# Designing a minibinder against a DUF4406 domain

The target is a DUF4406 domain-containing protein from Archaea, and its sequence may represent just one domain. The site considered here is formed by several helices and their adjoining loops.

Target sequence: MKSVFLAGSRKFFDDIEKSVLVLKNNNINVATAGKWDNTQEDSLESEKSALLRAFKEIDRSDIVYIYAVEGHIGKTVAMEIAYAYARKKELIALHEIEDFSAQALISKVIDISELVEYCK

Starting binder, 92 residues: DDDDDDDLADFISAGLHFLFANNEEDLYDYDFDFDDDDGDIDFDFDFKPKKDVDKKKVKGLKKDVKELKKAAKDVDEEEVIEALFEILFALR

Co-folded model of the target and the binder:
């Protein structure tokens, strides 16, 4: 059974949380970049710490799944894709990524229900 | 740790391309020649401002790239990640 790191912009947070529940309900181990603690400052150091935590979760995962509606990603998600690629993780996306360089690293474009079947 | 060298080279190559290709203001011409001769992590990365970019910003970015080259030669993944993050912030 494959484990998943679910990445995506904060603007998709609600959909990402629903997708996490779907994966967990199907007994798939899933991690996210996590929720930023309200006590964390919105600063260079806090953003760096969050990215480093995401990298550690990627290291523990088999698949990095990019929850990018209409392929929209920011620079932080792009860095997560680059890291996952370098760590030889399987990169799968909800939709084709707008950024051609990032899309070139994506091996599959499938939705959450298809991802559940793939991880079994 | 030969696998770590290959992984790190891939991360640097992808990271620099993503960061400079996604520069929204299109402030820099850049040339990246990541030649992995014999597995060495040694690369040529040059960039030039297209227009009157703040010289202090350009100098800081050159320092950040130099730090990335040092981290790559030391094969220090944490230092490479930190250097790429500094470049990310310098380009925002």
């Amino acid at each position: 059974m494959k484990s998943v790191f679910l990445a995506g912009s904060r603007k998709f947070f609600d959909d990402i949380e629903k997708s996490v529940l779907v994966l967990k309900n199907n007994n798939i181990n899933v991690a996210t970049a996590g929720k930023w603690d309200n006590t964390q400052e919105d600063s260079l150091e806090s953003e760096k710490s969050a990215l480093l935590r995401a990298f550690k979760e990627i290291d523990r995962s088999d698949i990095v799944y990019i929850y990018a509606v209409e392929g929209h990603i920011g620079k932080t998600v792009a860095m997560e894709i680059a890291y996952a690629y370098a760590r030889k993780k399987e990169l799968i996306a909800l939709h084709e990524i707008e950024d051609f360089s990032a899309q070139a690293l994506i091996s599959k474009v499938i939705d959450i229900s298809e991802l559940v079947e793939y991880c079994k | 740790d030969d696998d770590d060298d290959d992984d790190l080279a891939d991360f640097i190559s992808a990271g620099l391309h993503f960061l400079f290709a996604n520069n929204e203001e299109d402030l820099y011409d850049y040339d990246f020649d990541f030649d992995d001769d014999d597995g060495d992590i040694d690369f040529d990365f040059d960039f030039k401002p297209k227009k009157d970019v703040d010289k202090k910003k350009v100098k800081g970015l050159k320092k950040d790239v130099k730090e990335l080259k040092k981290a790559a030669k030391d094969v220090d993944e944490e230092e490479v990640i930190e250097a790429l993050f500094e470049i990310l912030f310098a380009l925002r």

All structures and binding outcomes here are computer predictions, not measurements. Each mutant changes the binder and is compared with the parent sequence, the best design up to that point. The starting binder has no reliably predicted position on the target.

## The binder's first and third helices

What follows from changing Asp10 to Met, Phe11 to Ala, Glu86 to Met and Arg92 to Tyr?

Prediction: Computed binding goes down, so the parent sequence stays. These changes remove charges and an aromatic ring, but neither design settles into a dependable pose, so contacts cannot explain the result.

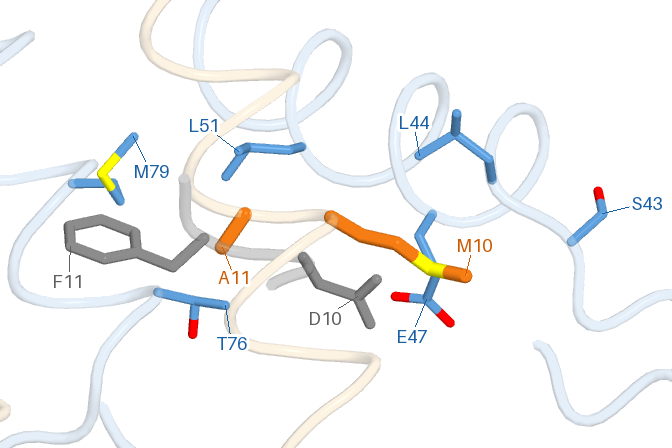
Phe11 to Ala and Asp10 to Met near target Leu44, Leu51 and Met79, with the old binder laid onto the new pose (old side chains gray, new ones orange, target residues blue). Throughout, dashed lines are the polar contacts of just the one model drawn; the discussion ignores those that don't recur across predictions.

What about Asp7 to Val in helix 1 with Phe85 to Glu in helix 3?

Prediction: This mutant ranks worse and is dropped. One acid is removed and another added, again with no trustworthy interface to interpret.

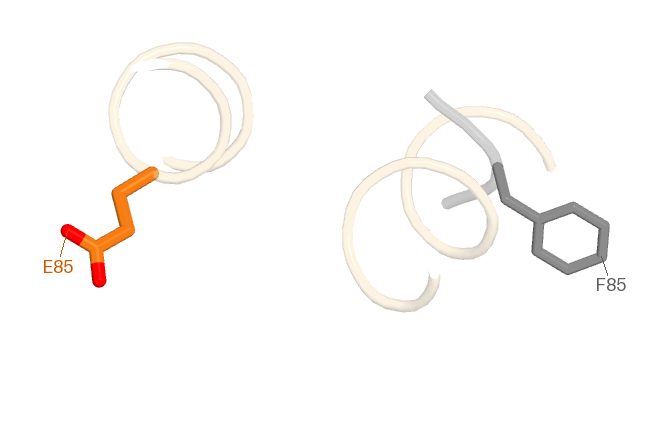
Phe85 to Glu, with the old binder laid onto the new pose and no target residue close enough to draw.

How does the binder fare with Asn22 to Ile, Glu24 to Ala, Phe85 to Val and Leu88 to Met?

Prediction: Computed affinity rises, and this becomes the parent sequence. A defined pose now appears. In the loop, Ile22 rests against target Ile73 and Asp99, while Ala24 makes no lasting contact. In helix 3, Val85 meets target Lys48 and Met88 meets target Lys75. Lysine's long hydrocarbon stem can suit such nonpolar partners, though no single change can be credited.

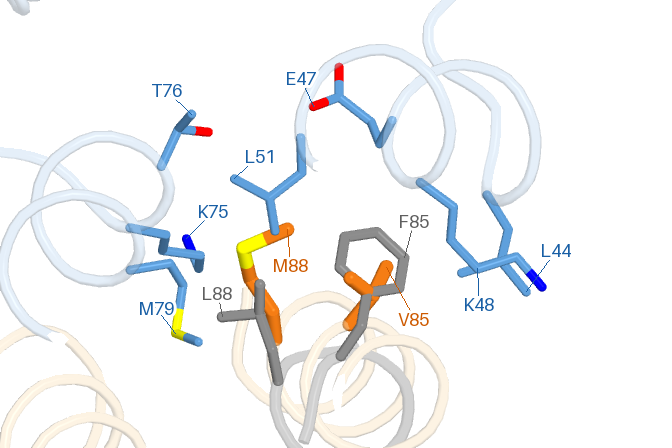
Phe85 to Val and Leu88 to Met, with target residues including Lys48, Leu51 and Lys75.

## The face of helix 3

What happens with Ile81 to Val and Val85 to Asn?

Prediction: The mutant is expected to be a much weaker binder and is set aside. In the parent sequence, Ile81 lies against target Leu52 and Phe55, and Val85 against target Lys48. Shortening one and making the other polar probably erodes this packing, and the pose becomes uncertain.

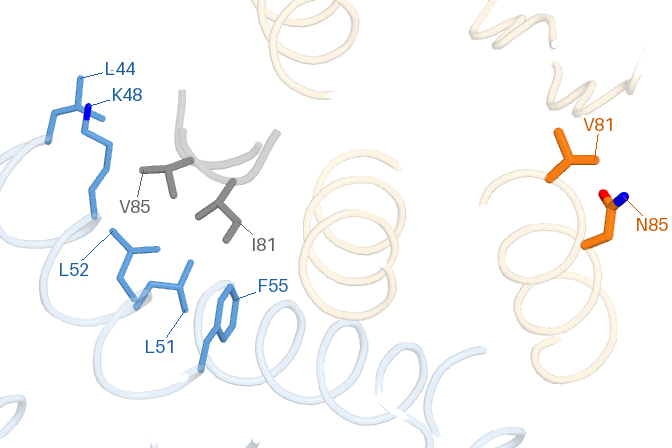
Val85 to Asn and Ile81 to Val laid onto the parent's pose, near target Lys48, Leu52 and Phe55.

What does Phe89 to Leu do?

Prediction: Computed binding is about level, and Phe89 stays. Its ring reaches target Ser43, Leu44 and Glu47, whereas leucine reaches only Leu44. Binder Glu82 also picks up target Leu44, while binder Ile81 loses target Leu52. A ring therefore seems optional at position 89.

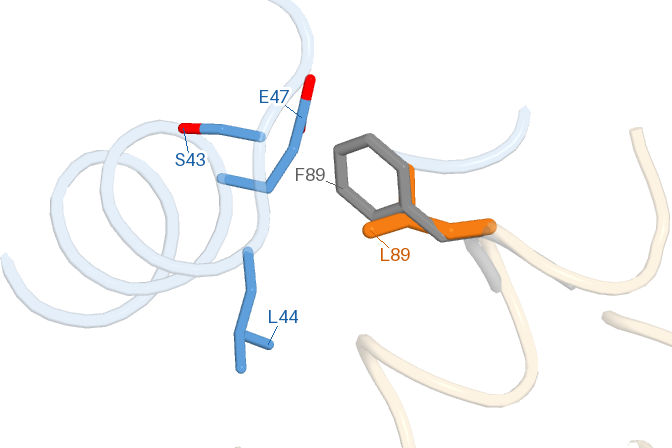
Phe89 to Leu beside target Ser43, Leu44 and Glu47.

What is the effect of Leu19 to Ala, Glu82 to Asp, Val85 to Phe and Met88 to Ile?

Prediction: The mutant comes out far behind in the prediction and is discarded. In the parent sequence, Leu19 touches target Lys75 and Met79, Met88 touches target Lys75, and Glu82 forms a salt bridge to target Lys48, beside Val85. The mutant has no dependable pose. Lost packing at 19 or crowding at 85 could contribute, but the changes cannot be separated.

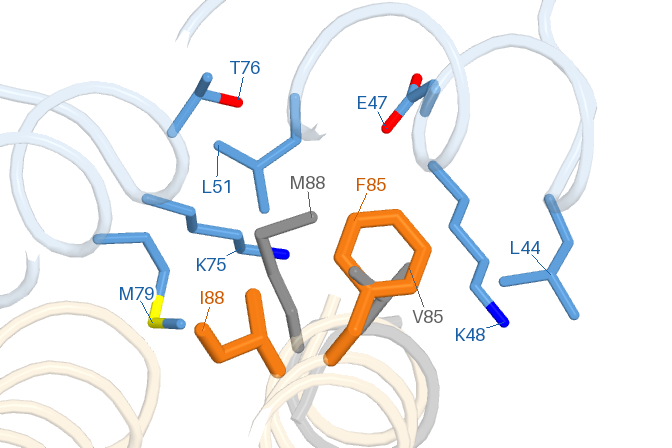
Val85 to Phe and Met88 to Ile, with target residues including Lys48, Lys75 and Met79.

## Helix 1 and its neighbours

How do Phe11 to Met and Leu91 to Tyr compare with the parent sequence?

Prediction: Computed affinity falls, and neither is kept. Phe11 nestles among target Phe55, Met79, Ala82 and Tyr83, while Leu91 only grazes target Lys75. The mutant's placement is unclear. Flexible methionine may fill this aromatic patch less well, though Tyr91 could also be responsible.

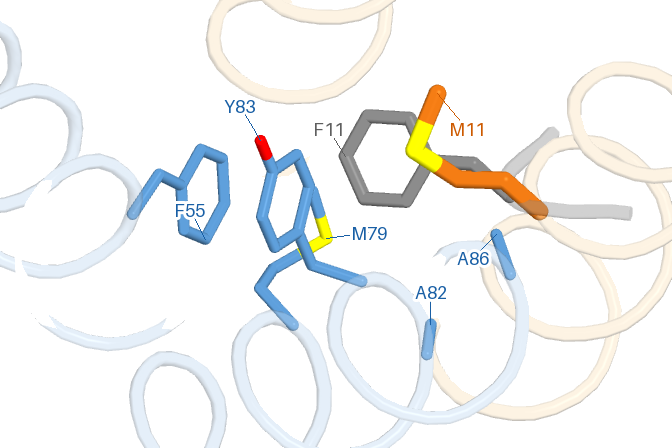
Phe11 to Met among target Phe55, Met79, Ala82 and Tyr83.

And Phe11 to Trp on its own?

Prediction: It ranks worse, so Phe11 remains. Tryptophan is also aromatic, yet the pose is no longer reliable. The patch around target Phe55 and Tyr83 seems to select for size and shape as well as nonpolar character.

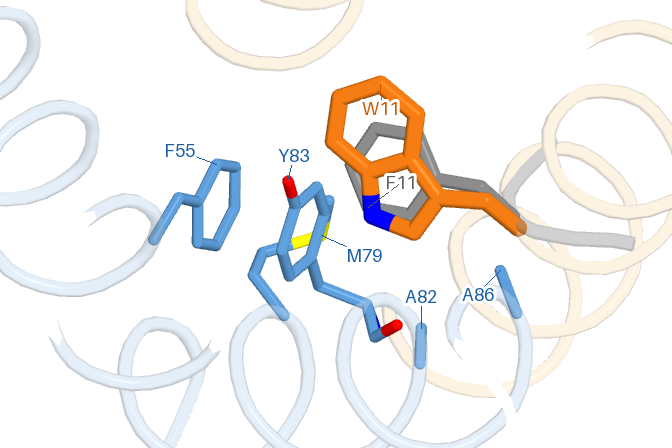
Phe11 to Trp laid onto the parent's pose, near target Phe55, Met79 and Tyr83.

What comes of Phe18 to Arg?

Prediction: Computed binding goes down, and the change is rejected. Phe18 sits in a largely nonpolar pocket lined by the target's Ala78, Ile81, Ala82, Ser101, Ala102 and Leu105. Arginine would bring a charge into it, a likely reason why no clear pose remains.

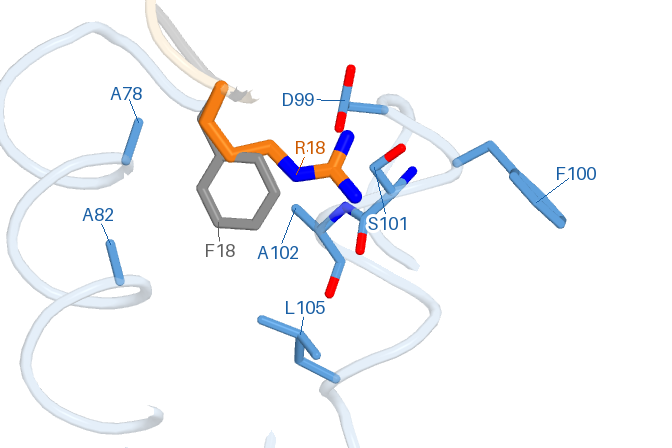
Phe18 to Arg laid onto the parent's pose, near target Ala78, Ala82, Ala102 and Leu105.

Where do Leu19 to Asp, Glu77 to Asp, Leu84 to Lys and Glu86 to Arg leave the binder?

Prediction: It is expected to bind far more weakly, and the parent sequence stands. Leu19 and Leu84 both contact target Met79, Glu86 lies against target Leu44, and Glu77 just brushes target Tyr83. The mutant has no settled pose, plausibly because charges replace both leucines around a nonpolar methionine.

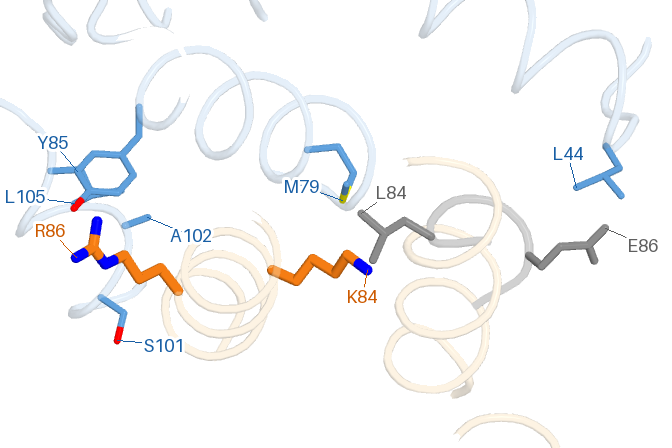
Glu86 to Arg and Leu84 to Lys laid onto the parent's pose, with target residues including Leu44 and Met79.

## The rim of the interface

What happens with Ala21 to Ser and Glu82 to Asp?

Prediction: The mutant comes out ahead in the prediction and becomes the parent sequence. Ala21 only skims target Asp99, whereas serine's hydroxyl forms a hydrogen bond to it. The shorter Asp82 preserves both the packing and the salt bridge with target Lys48. The new hydrogen bond is a plausible cause, although Ser21 is not tested alone.

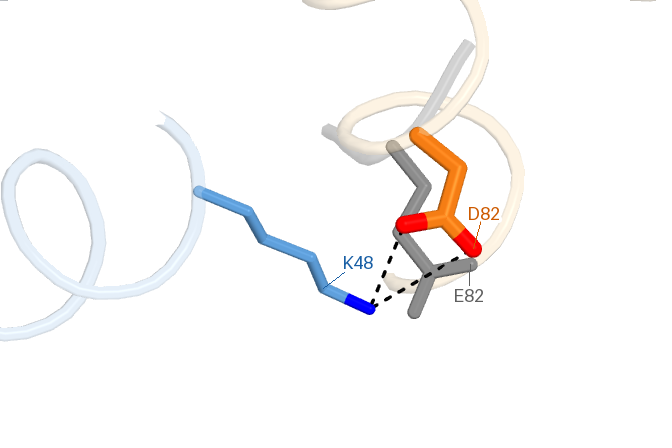
Glu82 to Asp beside target Lys48.

How does Asn23 to Tyr, in the loop, fare?

Prediction: Computed affinity falls, so Asn23 stays. Asparagine scarcely reaches target Lys75, while tyrosine lies against target Gly74 and Lys75 and hydrogen-bonds to their backbone. Binder His17 also gains packing with target Ser101, but binder Arg92 loses a salt bridge to target Asp42. That loss may matter, and added contacts clearly do not guarantee a better prediction.

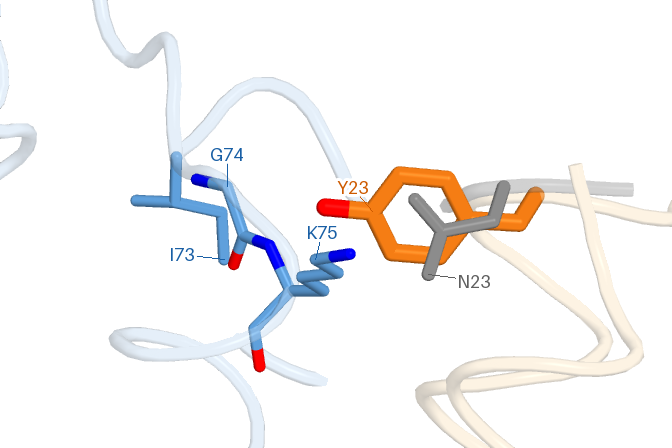
Asn23 to Tyr beside target Ile73, Gly74 and Lys75.

What does Ala90 to Ile do, near the end of helix 3?

Prediction: This mutant is expected to be a stronger binder and is carried forward. Neither side chain holds a contact with the target. Nearby, the backbone of binder Leu91 gains a hydrogen bond to target Lys75, while binder Met88 loses target Glu47. The benefit may be indirect, through how the helix sits.

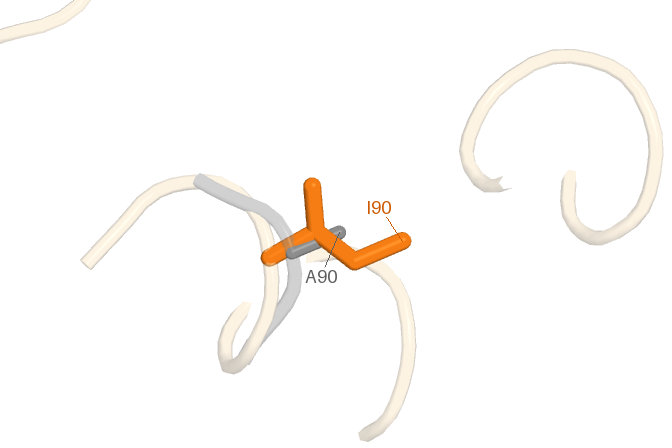
Ala90 to Ile, with no target residue close enough to draw.

## Across both helices

What is the result of Gly15 to Ala with Val85 to Leu?

Prediction: Computed binding hardly moves, and the parent sequence is retained. Like glycine, Ala15 only lightly touches target Met79 and Ala82, and Leu85 takes over valine's contact with target Lys48. Binder Phe11 loses target Met79, and binder Leu91 loses its hydrogen bond. Position 85 seems to accept either aliphatic side chain.

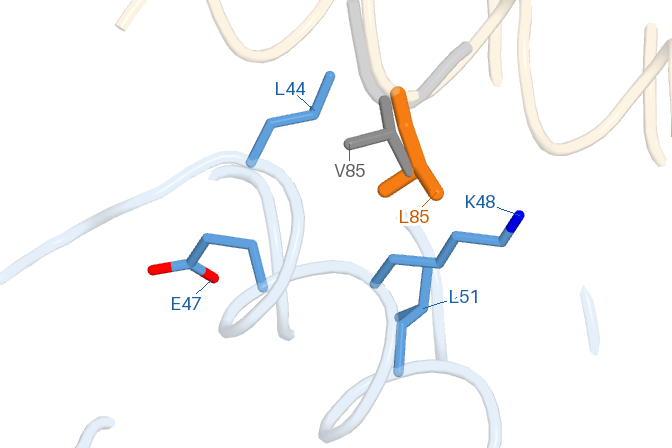
Val85 to Leu near target Leu44, Glu47, Lys48 and Leu51.

What about Leu19 to Val with Ile81 to Gln?

Prediction: The mutant ranks far worse and is dropped. Val19 keeps target Met79 but no longer reaches target Lys75. Binder Leu91 also loses its packing and hydrogen bond with that lysine, though binder Arg92 gains a contact there. Gln81 still meets target Leu52 and Phe55, but its polar amide probably suits them poorly.

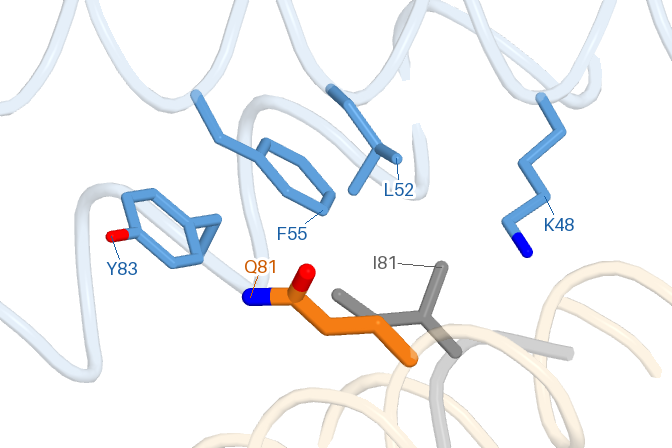
Ile81 to Gln near target Lys48, Leu52, Phe55 and Tyr83.

How does the binder respond to Asp4 to Tyr, Phe11 to Gln, Ser21 to Arg and Leu84 to Met?

Prediction: Computed affinity falls sharply, and none is kept. Asp4 has no regular target partner, but the other changes replace Phe11 in its aromatic patch, Ser21 at target Asp99 and Leu84 at target Met79. The pose becomes uncertain. Losing Phe11 is a reasonable suspect, given the earlier mutants there.

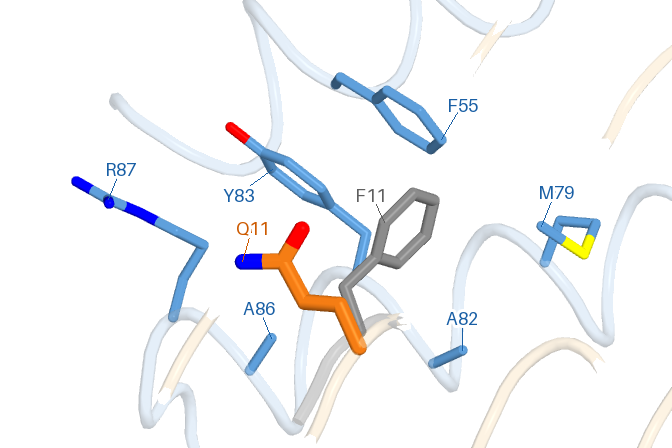
Phe11 to Gln laid onto the parent's pose, near target Phe55, Met79 and Tyr83.

What follows from His17 to Ile, Asp35 to Glu and Phe89 to Trp?

Prediction: Computed binding goes up, and the changes are kept. Ile17 gives up histidine's hydrogen bond to target Ser101 and only brushes it. Loop position 35 has no lasting target contact before or after. Trp89 covers target Asp42, Ser43, Leu44 and Glu47, as phenylalanine does, and binder Met88 gains target Leu51. The broader ring may help, but its effect is not isolated.

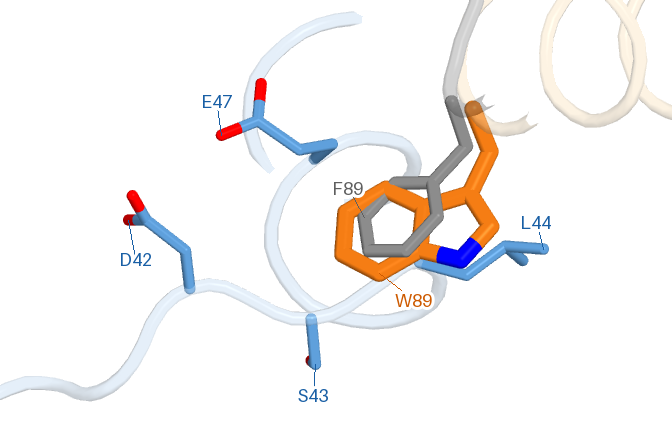
Phe89 to Trp against target Asp42, Ser43, Leu44 and Glu47.

## What this target wants from a binder

That last mutant is the best design overall. It has a confidently modelled interface and ranks far better than the start.

Final binder: DDDDDDDLADFISAGLIFLFSINAEDLYDYDFDFEDDDGDIDFDFDFKPKKDVDKKKVKGLKKDVKELKKAAKDVDEEEVIDALVEIMWILR

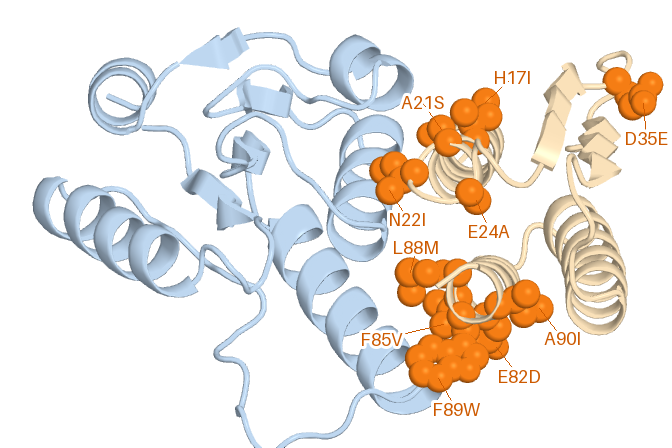
The final complex, with the target pale blue, the binder pale orange and side chains that differ from the start as orange spheres.

The predictions favor a nonpolar face built from helices 1 and 3. Binder Phe11 fits against target Phe55 and Tyr83, and Phe18 fills the pocket by target Ala78 and Leu105. Binder Leu19 and Leu84 cover target Met79, while binder Ile81 meets target Leu52 and Phe55. Position 85 takes valine or leucine beside target Lys48. The best design also has Ile22 by target Ile73, Met88 by target Leu51 and Lys75, and Ile90 with no direct contact. Position 89, over target Leu44, tolerates nonpolar side chains of several sizes.

Around this face, the favored design has matched polar partners: binder Ser21 with target Asp99, binder Asp82 with target Lys48, and binder Asp7 with target Arg87 and Lys88. Binder Glu25 lies near the like charge of target Asp99, a possible repulsion that remains untested.

The predictions argue against Trp at 11, Arg at 18 and Tyr at 23, each tested alone. With less certainty, since the changes come in groups, they also discourage other replacements for Phe11, smaller side chains at 19 or 81, and polar or charged ones at 19, 81, 84 or 85.